The target is the yippee-like protein PJ691.02 from Schizosaccharomyces pombe.

Target sequence: MGRYYPVHLKSRCYVCAKCKTHLAFKGHLLSHDYRGKNGPACLFKRVENVIEMEPKTEQMSTGRFIVRHIHCCRCHTYIGWKYVSSYEPSQKFKDGHYILEMQDAVLQRDDPEPDDCFIHPPITFLSSSFS

Starting antibody Fv, with heavy (HC) and light (LC) chains each numbered sequentially: VH: EVQLVQSGAEVKKPGASVKVSCKASGYTFTDDSIHWVRQAPGQGLEWIGGIYPGYGNTFYRRKFQGRVTMTADTSTSTVYMELSSLRSEDTAVYYCAREVEEPPEALPYWGQGTLVTVSS VL: DVQVTQSPSSLSASVGDRVTITCRSSQSLYYNGGYNSLSWYLHKPGKAPQLLIYEASKRASGVPDRFSGSGSGTDFTLTISSLQPEDFATYYCQQDYFNVFTFGQGTKVEIK

Computed backbone of the complex, before any changes:
Amino acid sequence: MGRYYPVHLKSRCYVCAKCKTHLAFKGHLLSHDYRGKNGPACLFKRVENVIEMEPKTEQMSTGRFIVRHIHCCRCHTYIGWKYVSSYEPSQKFKDGHYILEMQDAVLQRDDPEPDDCFIHPPITFLSSSFS
Amino acid sequence: EVQLVQSGAEVKKPGASVKVSCKASGYTFTDDSIHWVRQAPGQGLEWIGGIYPGYGNTFYRRKFQGRVTMTADTSTSTVYMELSSLRSEDTAVYYCAREVEEPPEALPYWGQGTLVTVSS
Amino acid sequence: DVQVTQSPSSLSASVGDRVTITCRSSQSLYYNGGYNSLSWYLHKPGKAPQLLIYEASKRASGVPDRFSGSGSGTDFTLTISSLQPEDFATYYCQQDYFNVFTFGQGTKVEIK
């Protein structure tokens, strides 16, 4: 597996609770009215430094979705999911957005330097070659 | 120097809408969020919502969801707050305020306030 | 939504008195990095609010050291160690819970 360089976020951001890898800019938080498996969850416009798993169809209380579960790219802790596609028209606003479980993503007070540790790129990220 | 300059006082009838502007200067407009806070006569401060102008995302207090819209014009460094379906209890002074990276999660800079009066 | 409750709603005091105002939040900030996202403001009629304290206990720039804040989790206190004539005002606490700001209802500090 190859080397993967974590993105450094300049402003106030949420970080992995375990390893402090930068995950999301605070300004990208769209809504806090969500719940994950283990507590509160928040909808984010964009998330960095995650590994996206294979897409799968899931039935949720608001409808059926194609999602990709996401893990921290450094420590592999489960972080939440990405809404890939919503079957219900009223839920399309979620498409392309991310849920972070807030037990696993905490707001940083200081800007720690990213660790230089190797991380694995997503397999789907590397499956297509450019000619 | 940081300045937030708001539009002038407004008188509206119930059922109308009002749009208050807040022009920012003295900092990079897209780096920080702008919040709106009101105070009705004899009442406390009430947060309405906020916007990150650089990203365009908004956050509204649940009570105002569906009646408030916040927008930003980065070319003029101006934030707008529009409140629709006005009622007499919406009579208040409306402030814009800037949240900065330090001090975090607080409002150190405020506009001068805009009196909105809703009367029949 | 988060509820933030101040106590008392008003008080009367004299110049030189020690004044204590409390603030309680319905939501702990455990998920917000474990720190205290609570601020205190002073507000006088006809003026914009003025930030006094942020992060529960840090004084904003230019704020006299007679103002101090304390507390954590859900319970917070603003203390004015020796009340001055300019301190007669209404005081508000404010919490940021995942980009949703909530003000307490205010505490009016009046001259006795």
């Amino acid at each position: 597996m190859g080397r993967y360089y974590p993105v450094h976020l300049k402003s106030r951001c949420y970080v992995c609770a375990k390893c402090k890898t930068h995950l999301a800019f605070k300004g990208h938080l769209l809504s806090h009215d969500y719940r994950g498996k283990n507590g509160p969850a928040c909808l984010f416009k964009r998330v960095e430094n995650v590994i996206e798993m294979e897409p799968k169809t899931e039935q949720m209380s608001t409808g059926r979705f194609i999602v990709r579960h996401i893990h921290c790219c450094r420590c592999h802790t489960y972080i939440g999911w990405k809404y890939v596609s919503s079957y219900e028209p009223s839920q399309k606003f979620k498409d392309g957005h991310y849920i972070l479980e807030m037990q696993d993503a905490v707001l940083q007070r200081d800007d720690p330097e990213p660790d230089d540790c190797f991380i694995h790129p997503p397999i789907t990220f590397l499956s297509s070659s450019f000619s | 120097e940081v300045q937030l300059v708001q539009s002038g006082a407004e008188v509206k009838k119930p059922g109308a809408s009002v749009k208050v502007s807040c022009k920012a200067s003295g900092y990079t407009f897209t780096d920080d969020s702008i919040h709106w806070v009101r105070q009705a006569p004899g009442q406390g401060l009430e947060w309405i919502g906020g916007i990150y102008p650089g990203y365009g995302n908004t956050f509204y207090r649940r009570k105002f969801q569906g009646r408030v819209t916040m927008t930003a014009d980065t070319s003029t460094s101006t934030v707008y707050m529009e409140l629709s379906s006005l009622r007499s209890e919406d009579t208040a002074v409306y402030y814009c305020a800037r949240e900065v990276e330090e001090p975090p999660e607080a409002l150190p800079y405020w506009g001068q306030g805009t009196l909105v009066t809703v009367s029949s | 939504d988060v509820q933030v409750t101040q106590s008392p709603s008003s008080l009367s005091a004299s110049v030189g008195d020690r004044v204590t105002i409390t603030c309680r939040s319905s939501q702990s900030l455990y998920y917000n990095g474990g720190y205290n996202s609570l601020s205190w403001y002073l507000h006088k009629p006809g003026k914009a609010p003025q930030l006094l304290i942020y992060e529960a206990s840090k004084r904003a720039s230019g704020v006299p050291d007679r103002f101090s804040g304390s507390g954590s989790g859900t319970d917070f206190t603003l203390t004015i160690s020796s009340l001055q004539p300019e301190d007669f005002a209404t005081y508000y606490c404010q919490q940021d819970y995942f980009n949703v700001f909530t003000f307490g209802q205010g505490t009016k500090v009046e001259i006795k």

All structures and binding outcomes here are computed, and none has been tested experimentally.

## Design 1

Does the LC Y31F + LC F98L + LC N99I variant outperform the starting antibody at binding?

No, it is predicted to underperform badly. Originally, LC Y31 rests on target P40, M102 and Q103, LC F98 nestles among target Y14, L29, H32, C42 and M102, and LC N99 hydrogen-bonds to target K26. The variant cannot be placed reliably. Losing the LC F98 ring or LC N99 amide may be responsible, but no substitution is isolated.

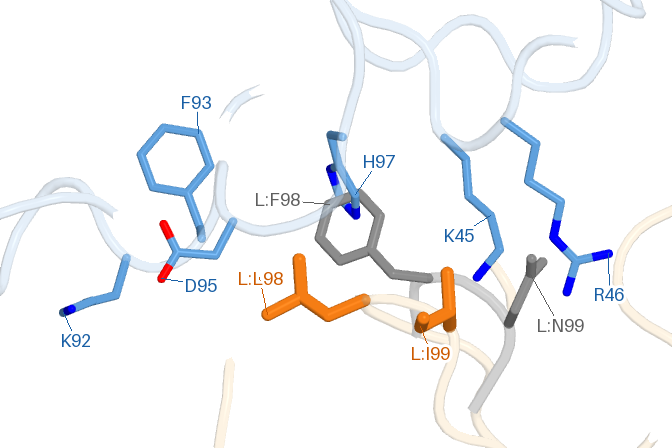
LC F98L + LC N99I, with old side chains gray, new ones orange, and target residues including K45, R46 and F93 blue. Throughout, dashed lines are the polar contacts of just the one model drawn; the text counts only contacts that most of the models share.

## Design 2

Can I order HC P104E + LC G33A + LC K58Q without worrying about losing binding?

No, predicted binding drops sharply. HC P104 lies against target R12, LC G33 grazes target V106 and L107, and LC K58 has no consistent partner. No convincing complex emerges afterward. Replacing proline and glycine may alter loop shapes, though the cause is unresolved.

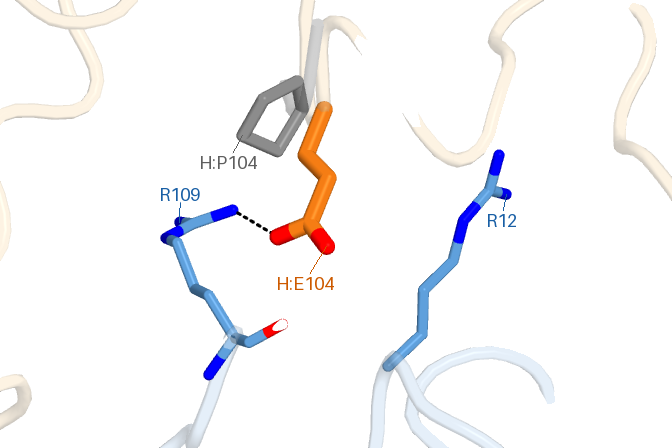
HC P104E with target R12 and R109.

## Design 3

Is HC N57T harmful or helpful to the complex?

Very harmful, by prediction. In CDR-H2, HC N57 sits against target G27 and hydrogen-bonds to its backbone. With threonine, the binding mode becomes uncertain, suggesting that a shorter, branched side chain cannot stand in for the amide.

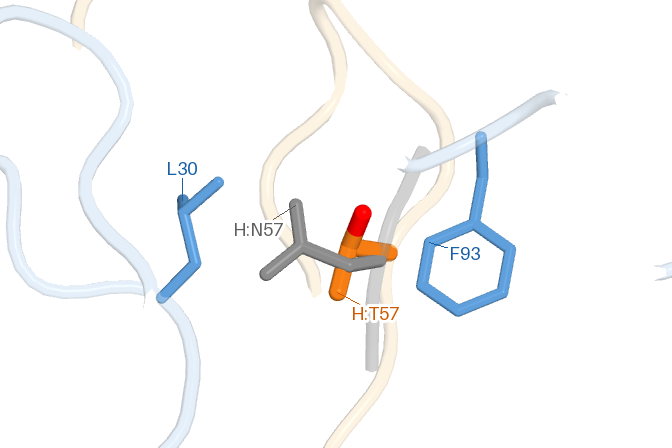
HC N57T with target L30 and F93.

## Design 4

How would binding shift with HC F59Y + LC Y35E + LC K58E?

It is expected to weaken. Beforehand, HC F59 brushes target G27 and L29, LC Y35 leans on target L107 and R109, and LC K58 makes no lasting contact. The variant has no dependable placement. Losing the LC Y35 ring is one possible cause.

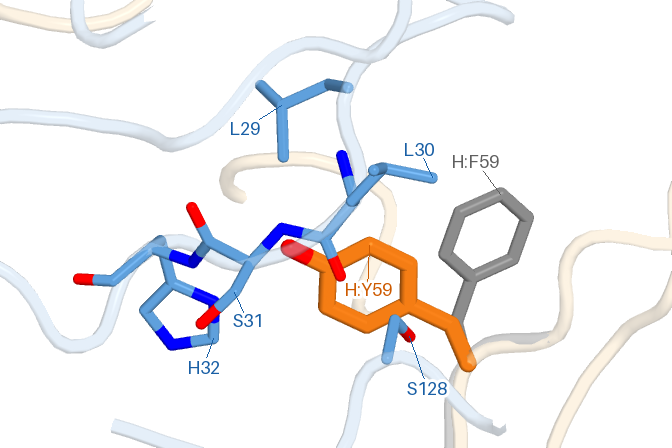
HC F59Y with target L29, L30, S31 and H32.

## Design 5

Does HC D31S outperform the running best, still the starting antibody?

Yes, it is predicted to bind better, and it becomes the running best. In CDR-H1, the aspartate has no regular partner, whereas serine lightly touches target S11. HC Y55 also gains contact with target G27, while HC Y52 leaves target F25. Shedding an unpaired charge may help, since these small changes hardly explain the gain.

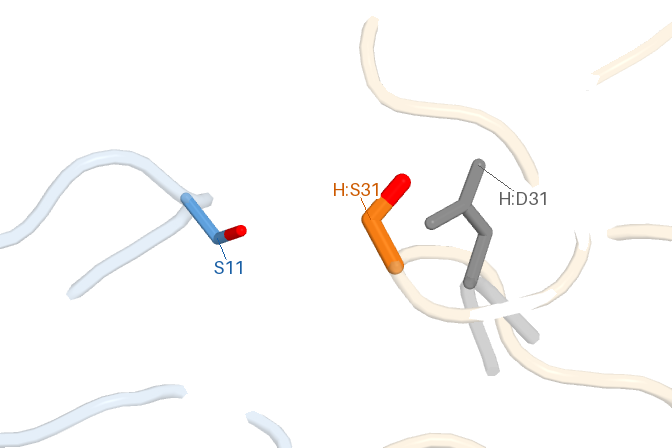
HC D31S with target S11.

## Design 6

Can I order HC E105D + LC D96E without risking binding?

Yes, predicted binding holds about steady, though the pair is not carried forward. HC E105, in CDR-H3, currently contacts target K26 and L107 and forms a salt bridge with target R109. The shorter aspartate pairs with target R12 instead. In CDR-L3, either acid at LC 96 pairs with target K26. Elsewhere, new hydrogen bonds may offset the salt bridges lost by HC R62 and HC E99.

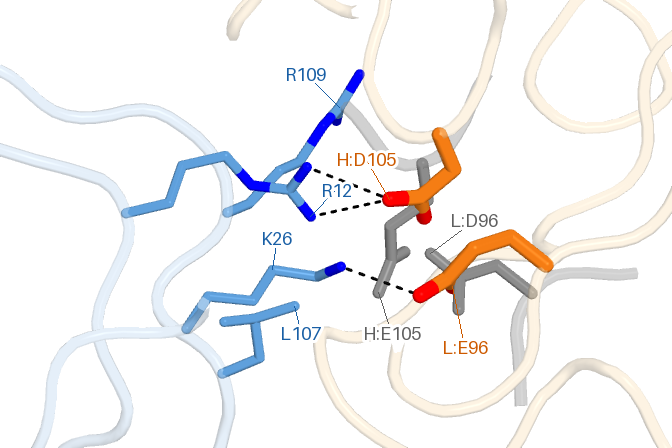
HC E105D + LC D96E with target R12, K26, L107 and R109.

## Design 7

Does LC N32D help or harm the complex?

It harms the modeled complex. In CDR-L1, LC N32 touches target L107 and hydrogen-bonds to its backbone. Aspartate keeps neither contact, the antibody shifts, and HC E99 loses its salt bridge to target K26. A plausible reason is that aspartate lacks the amide's hydrogen-bond donor.

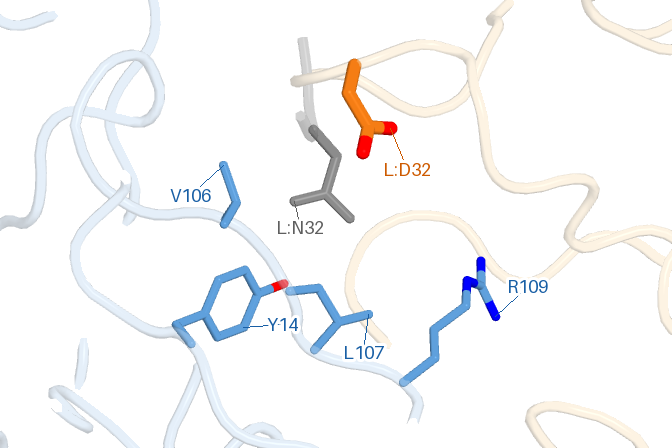
LC N32D with target Y14, V106, L107 and R109.

## Design 8

What would happen to binding if the antibody took on HC E99Q + HC E105W?

It is predicted to weaken greatly. These CDR-H3 glutamates form salt bridges with target K26 and R109, respectively, and the variant finds no well-defined binding mode. Lost charge complementarity is a likely cause, though tryptophan's bulk could contribute.

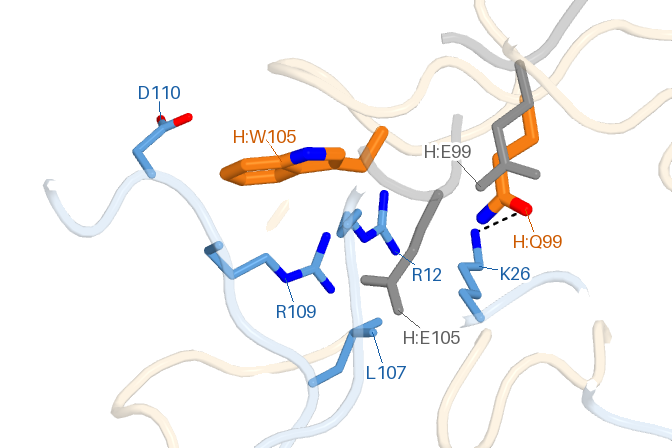
HC E99Q + HC E105W with target R12, K26, L107 and R109.

## Design 9

Does HC Y55F + LC V100E bind better than the running best?

Yes, it is computed to bind better, and both substitutions join HC D31S. HC F55 covers target F25, G27 and H28 as tyrosine does, so the hydroxyl seems dispensable. In CDR-L3, LC E100 retains valine's contact with target H32 and adds a hydrogen bond to it. LC S37 also gains one to target R109. This comparison cannot divide the credit.

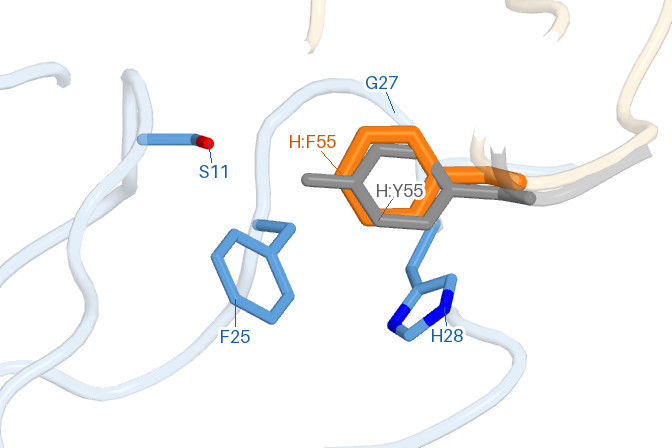
HC Y55F with target F25, G27 and H28.

## Design 10

Can I order LC Y35K and count on keeping binding?

No, binding is expected to drop. In CDR-L1, lysine preserves tyrosine's contact with target R109, adding a backbone hydrogen bond there and a salt bridge to target D110. However, HC Y52 loses a hydrogen bond to target K26, HC F55 leaves target G27, and HC E105 leaves target L107. These losses may outweigh the gains here and elsewhere.

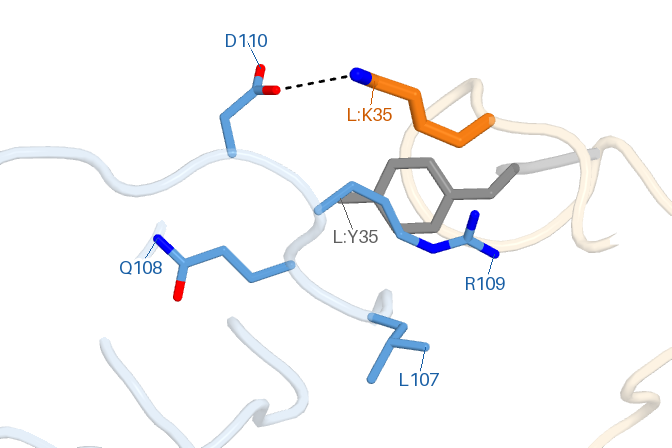
LC Y35K with target L107, Q108, R109 and D110.

## Design 11

Is HC E105Q helpful or harmful to the complex?

Severely harmful, according to the prediction. The glutamate lies against target K26 and L107 and pairs with target R109, while the glutamine variant yields no trustworthy complex. Because the two side chains are nearly the same size, negative charge appears to be what matters, consistent with aspartate being tolerated.

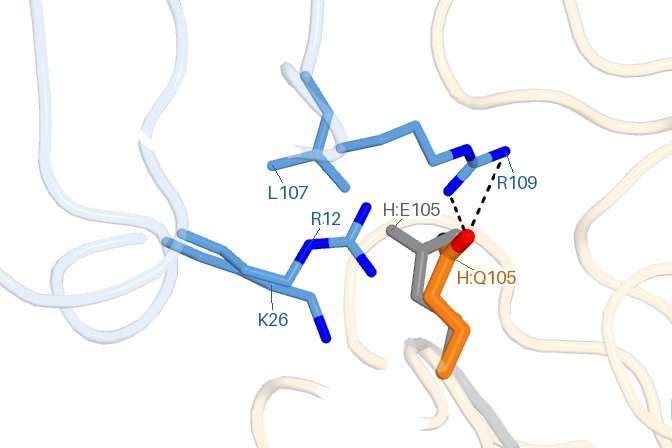
HC E105Q with target R12, K26, L107 and R109.

## Design 12

How would binding respond to HC F55Y + HC E105D + LC D96E?

It is predicted to strengthen slightly, making this the running best. HC Y55 keeps the ring contacts and adds a backbone hydrogen bond to target K45. HC D105 trades glutamate's contacts for salt bridges to target R12 and K26. LC E96 maintains its bridge to target K26, while HC E99 loses its own. The same acid swaps are neutral in design 6, so their value may depend on context.

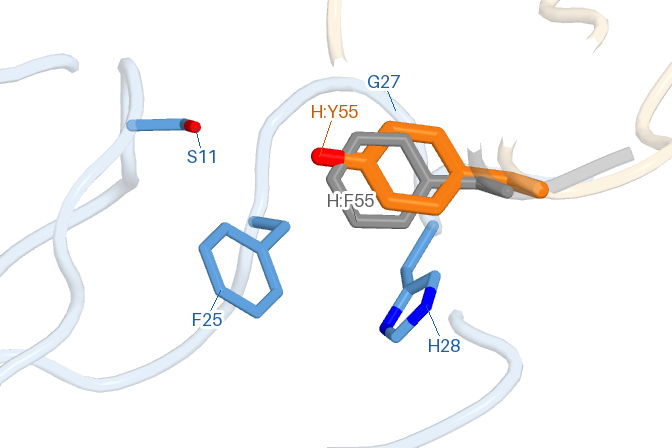
HC F55Y with target F25, G27 and H28.

## Design 13

Does the HC P104Q variant outperform the running best?

No, they are predicted to perform alike, and proline stays. HC P104 only skims target R12, whereas glutamine lies against target R12 and R109 and hydrogen-bonds to both, the latter through the target's backbone. Losses elsewhere, including the bond from HC Y55 to target K45, or a looser CDR-H3 may cancel the benefit.

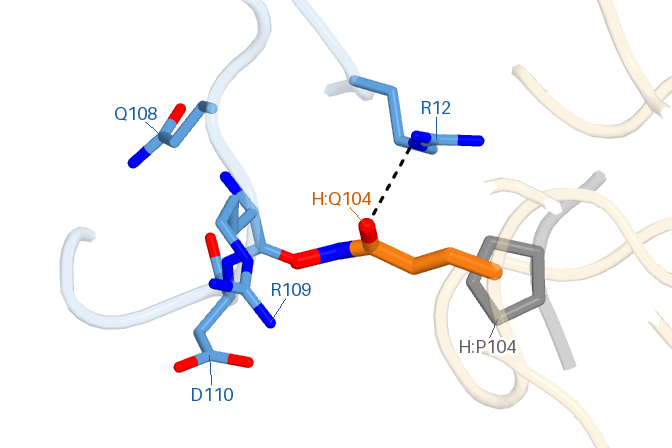
HC P104Q with target R12, Q108, R109 and D110.

## Design 14

Can I order HC Y55F on the running best without sacrificing binding?

Yes, predicted binding improves slightly, and the substitution is kept. Both rings contact target F25, G27 and H28, and the backbone bond to target K45 persists. Farther away, LC N32 gains hydrogen bonds to the backbone of target M102 and A105 and touches target V106. Phenylalanine earns the credit here, but its effect may be indirect.

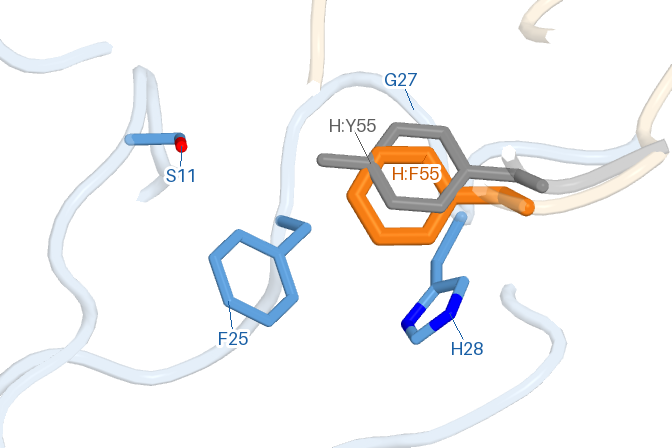
HC Y55F with target S11, F25, G27 and H28.

## Design 15

Is HC F55Y + LC N32D + LC G33I harmful or helpful?

Harmful to predicted binding. HC Y55 loses touch with target F25 and K45. LC D32 exchanges asparagine's hydrogen bonds for a salt bridge to target R109, and LC I33 lacks glycine's faint contacts. LC F98 also leaves target Y14 and L29. The first two substitutions are each unfavorable in separate comparisons, so both may contribute.

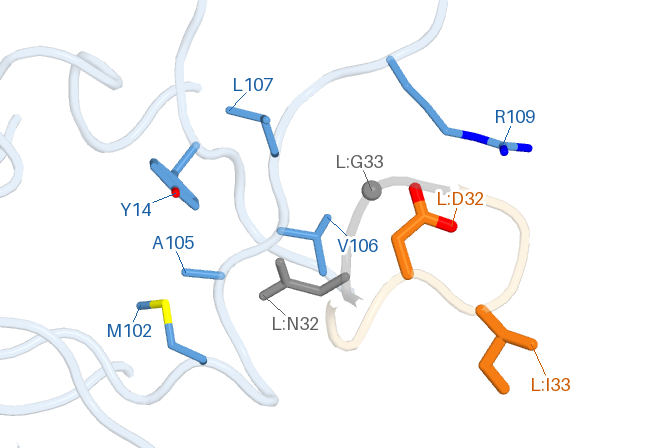
LC N32D + LC G33I with target M102, A105, L107 and R109.

## Design 16

How would binding change with LC N32M + LC F98D?

It is expected to weaken drastically. LC N32 bonds to the backbone of target M102 and A105, and LC F98 occupies the largely hydrophobic patch around target Y14 and L29. The variant cannot be positioned with confidence. Methionine lacks the amide and aspartate probably suits that patch poorly, so either could be responsible.

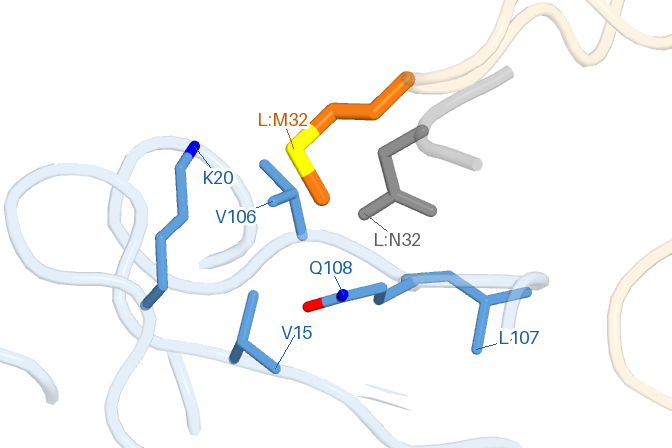
LC N32M with target V106, L107 and Q108.

## The overall best

Design 14 is the overall best, carrying HC D31S + HC Y55F + HC E105D + LC D96E + LC V100E. It is predicted to bind far better than the starting antibody, with moderate confidence in the modeled interface.

Final sequence: VH: EVQLVQSGAEVKKPGASVKVSCKASGYTFTSDSIHWVRQAPGQGLEWIGGIYPGFGNTFYRRKFQGRVTMTADTSTSTVYMELSSLRSEDTAVYYCAREVEEPPDALPYWGQGTLVTVSS VL: DVQVTQSPSSLSASVGDRVTITCRSSQSLYYNGGYNSLSWYLHKPGKAPQLLIYEASKRASGVPDRFSGSGSGTDFTLTISSLQPEDFATYYCQQEYFNEFTFGQGTKVEIK

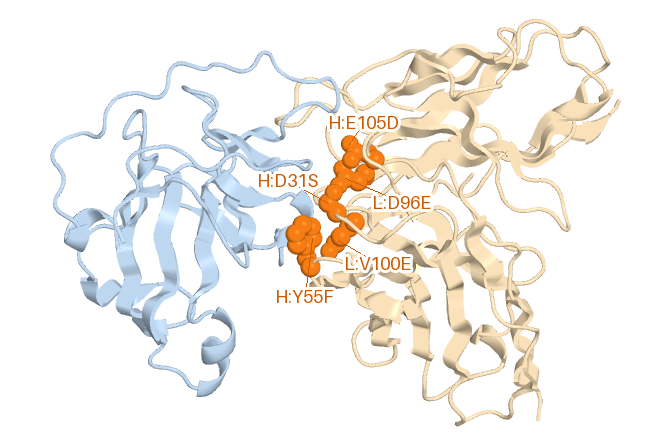
The whole final complex, with the target pale blue, the binder pale orange, and side chains that differ from the start as orange spheres.

## What this target wants

The predictions favor acids facing target R12 and K26. The clearest case is HC 105, where glutamate or aspartate serves. The best design combines HC D105 with LC E96 and retains HC E99.

They also favor asparagines that hydrogen-bond to the target's backbone, at HC 57 and LC 32. LC N99 plays a similar part, though it is never changed alone.

Aromatic rings supply much of the modeled packing: HC 55 on target F25, G27 and H28, with phenylalanine slightly preferred, LC Y35 on target R109, and LC F98 around target Y14 and L29. Serine is favored at HC 31, and glutamate appears to suit LC 100 beside target H32. Support for LC F98 and LC E100 comes from combined substitutions.

The predictions argue against neutralizing HC 105, and against threonine at HC 57, aspartate at LC 32, a charged residue at LC 35 and, less certainly, removing the ring at LC 98. A new salt bridge is no guarantee of better predicted binding when established contacts are lost along with it.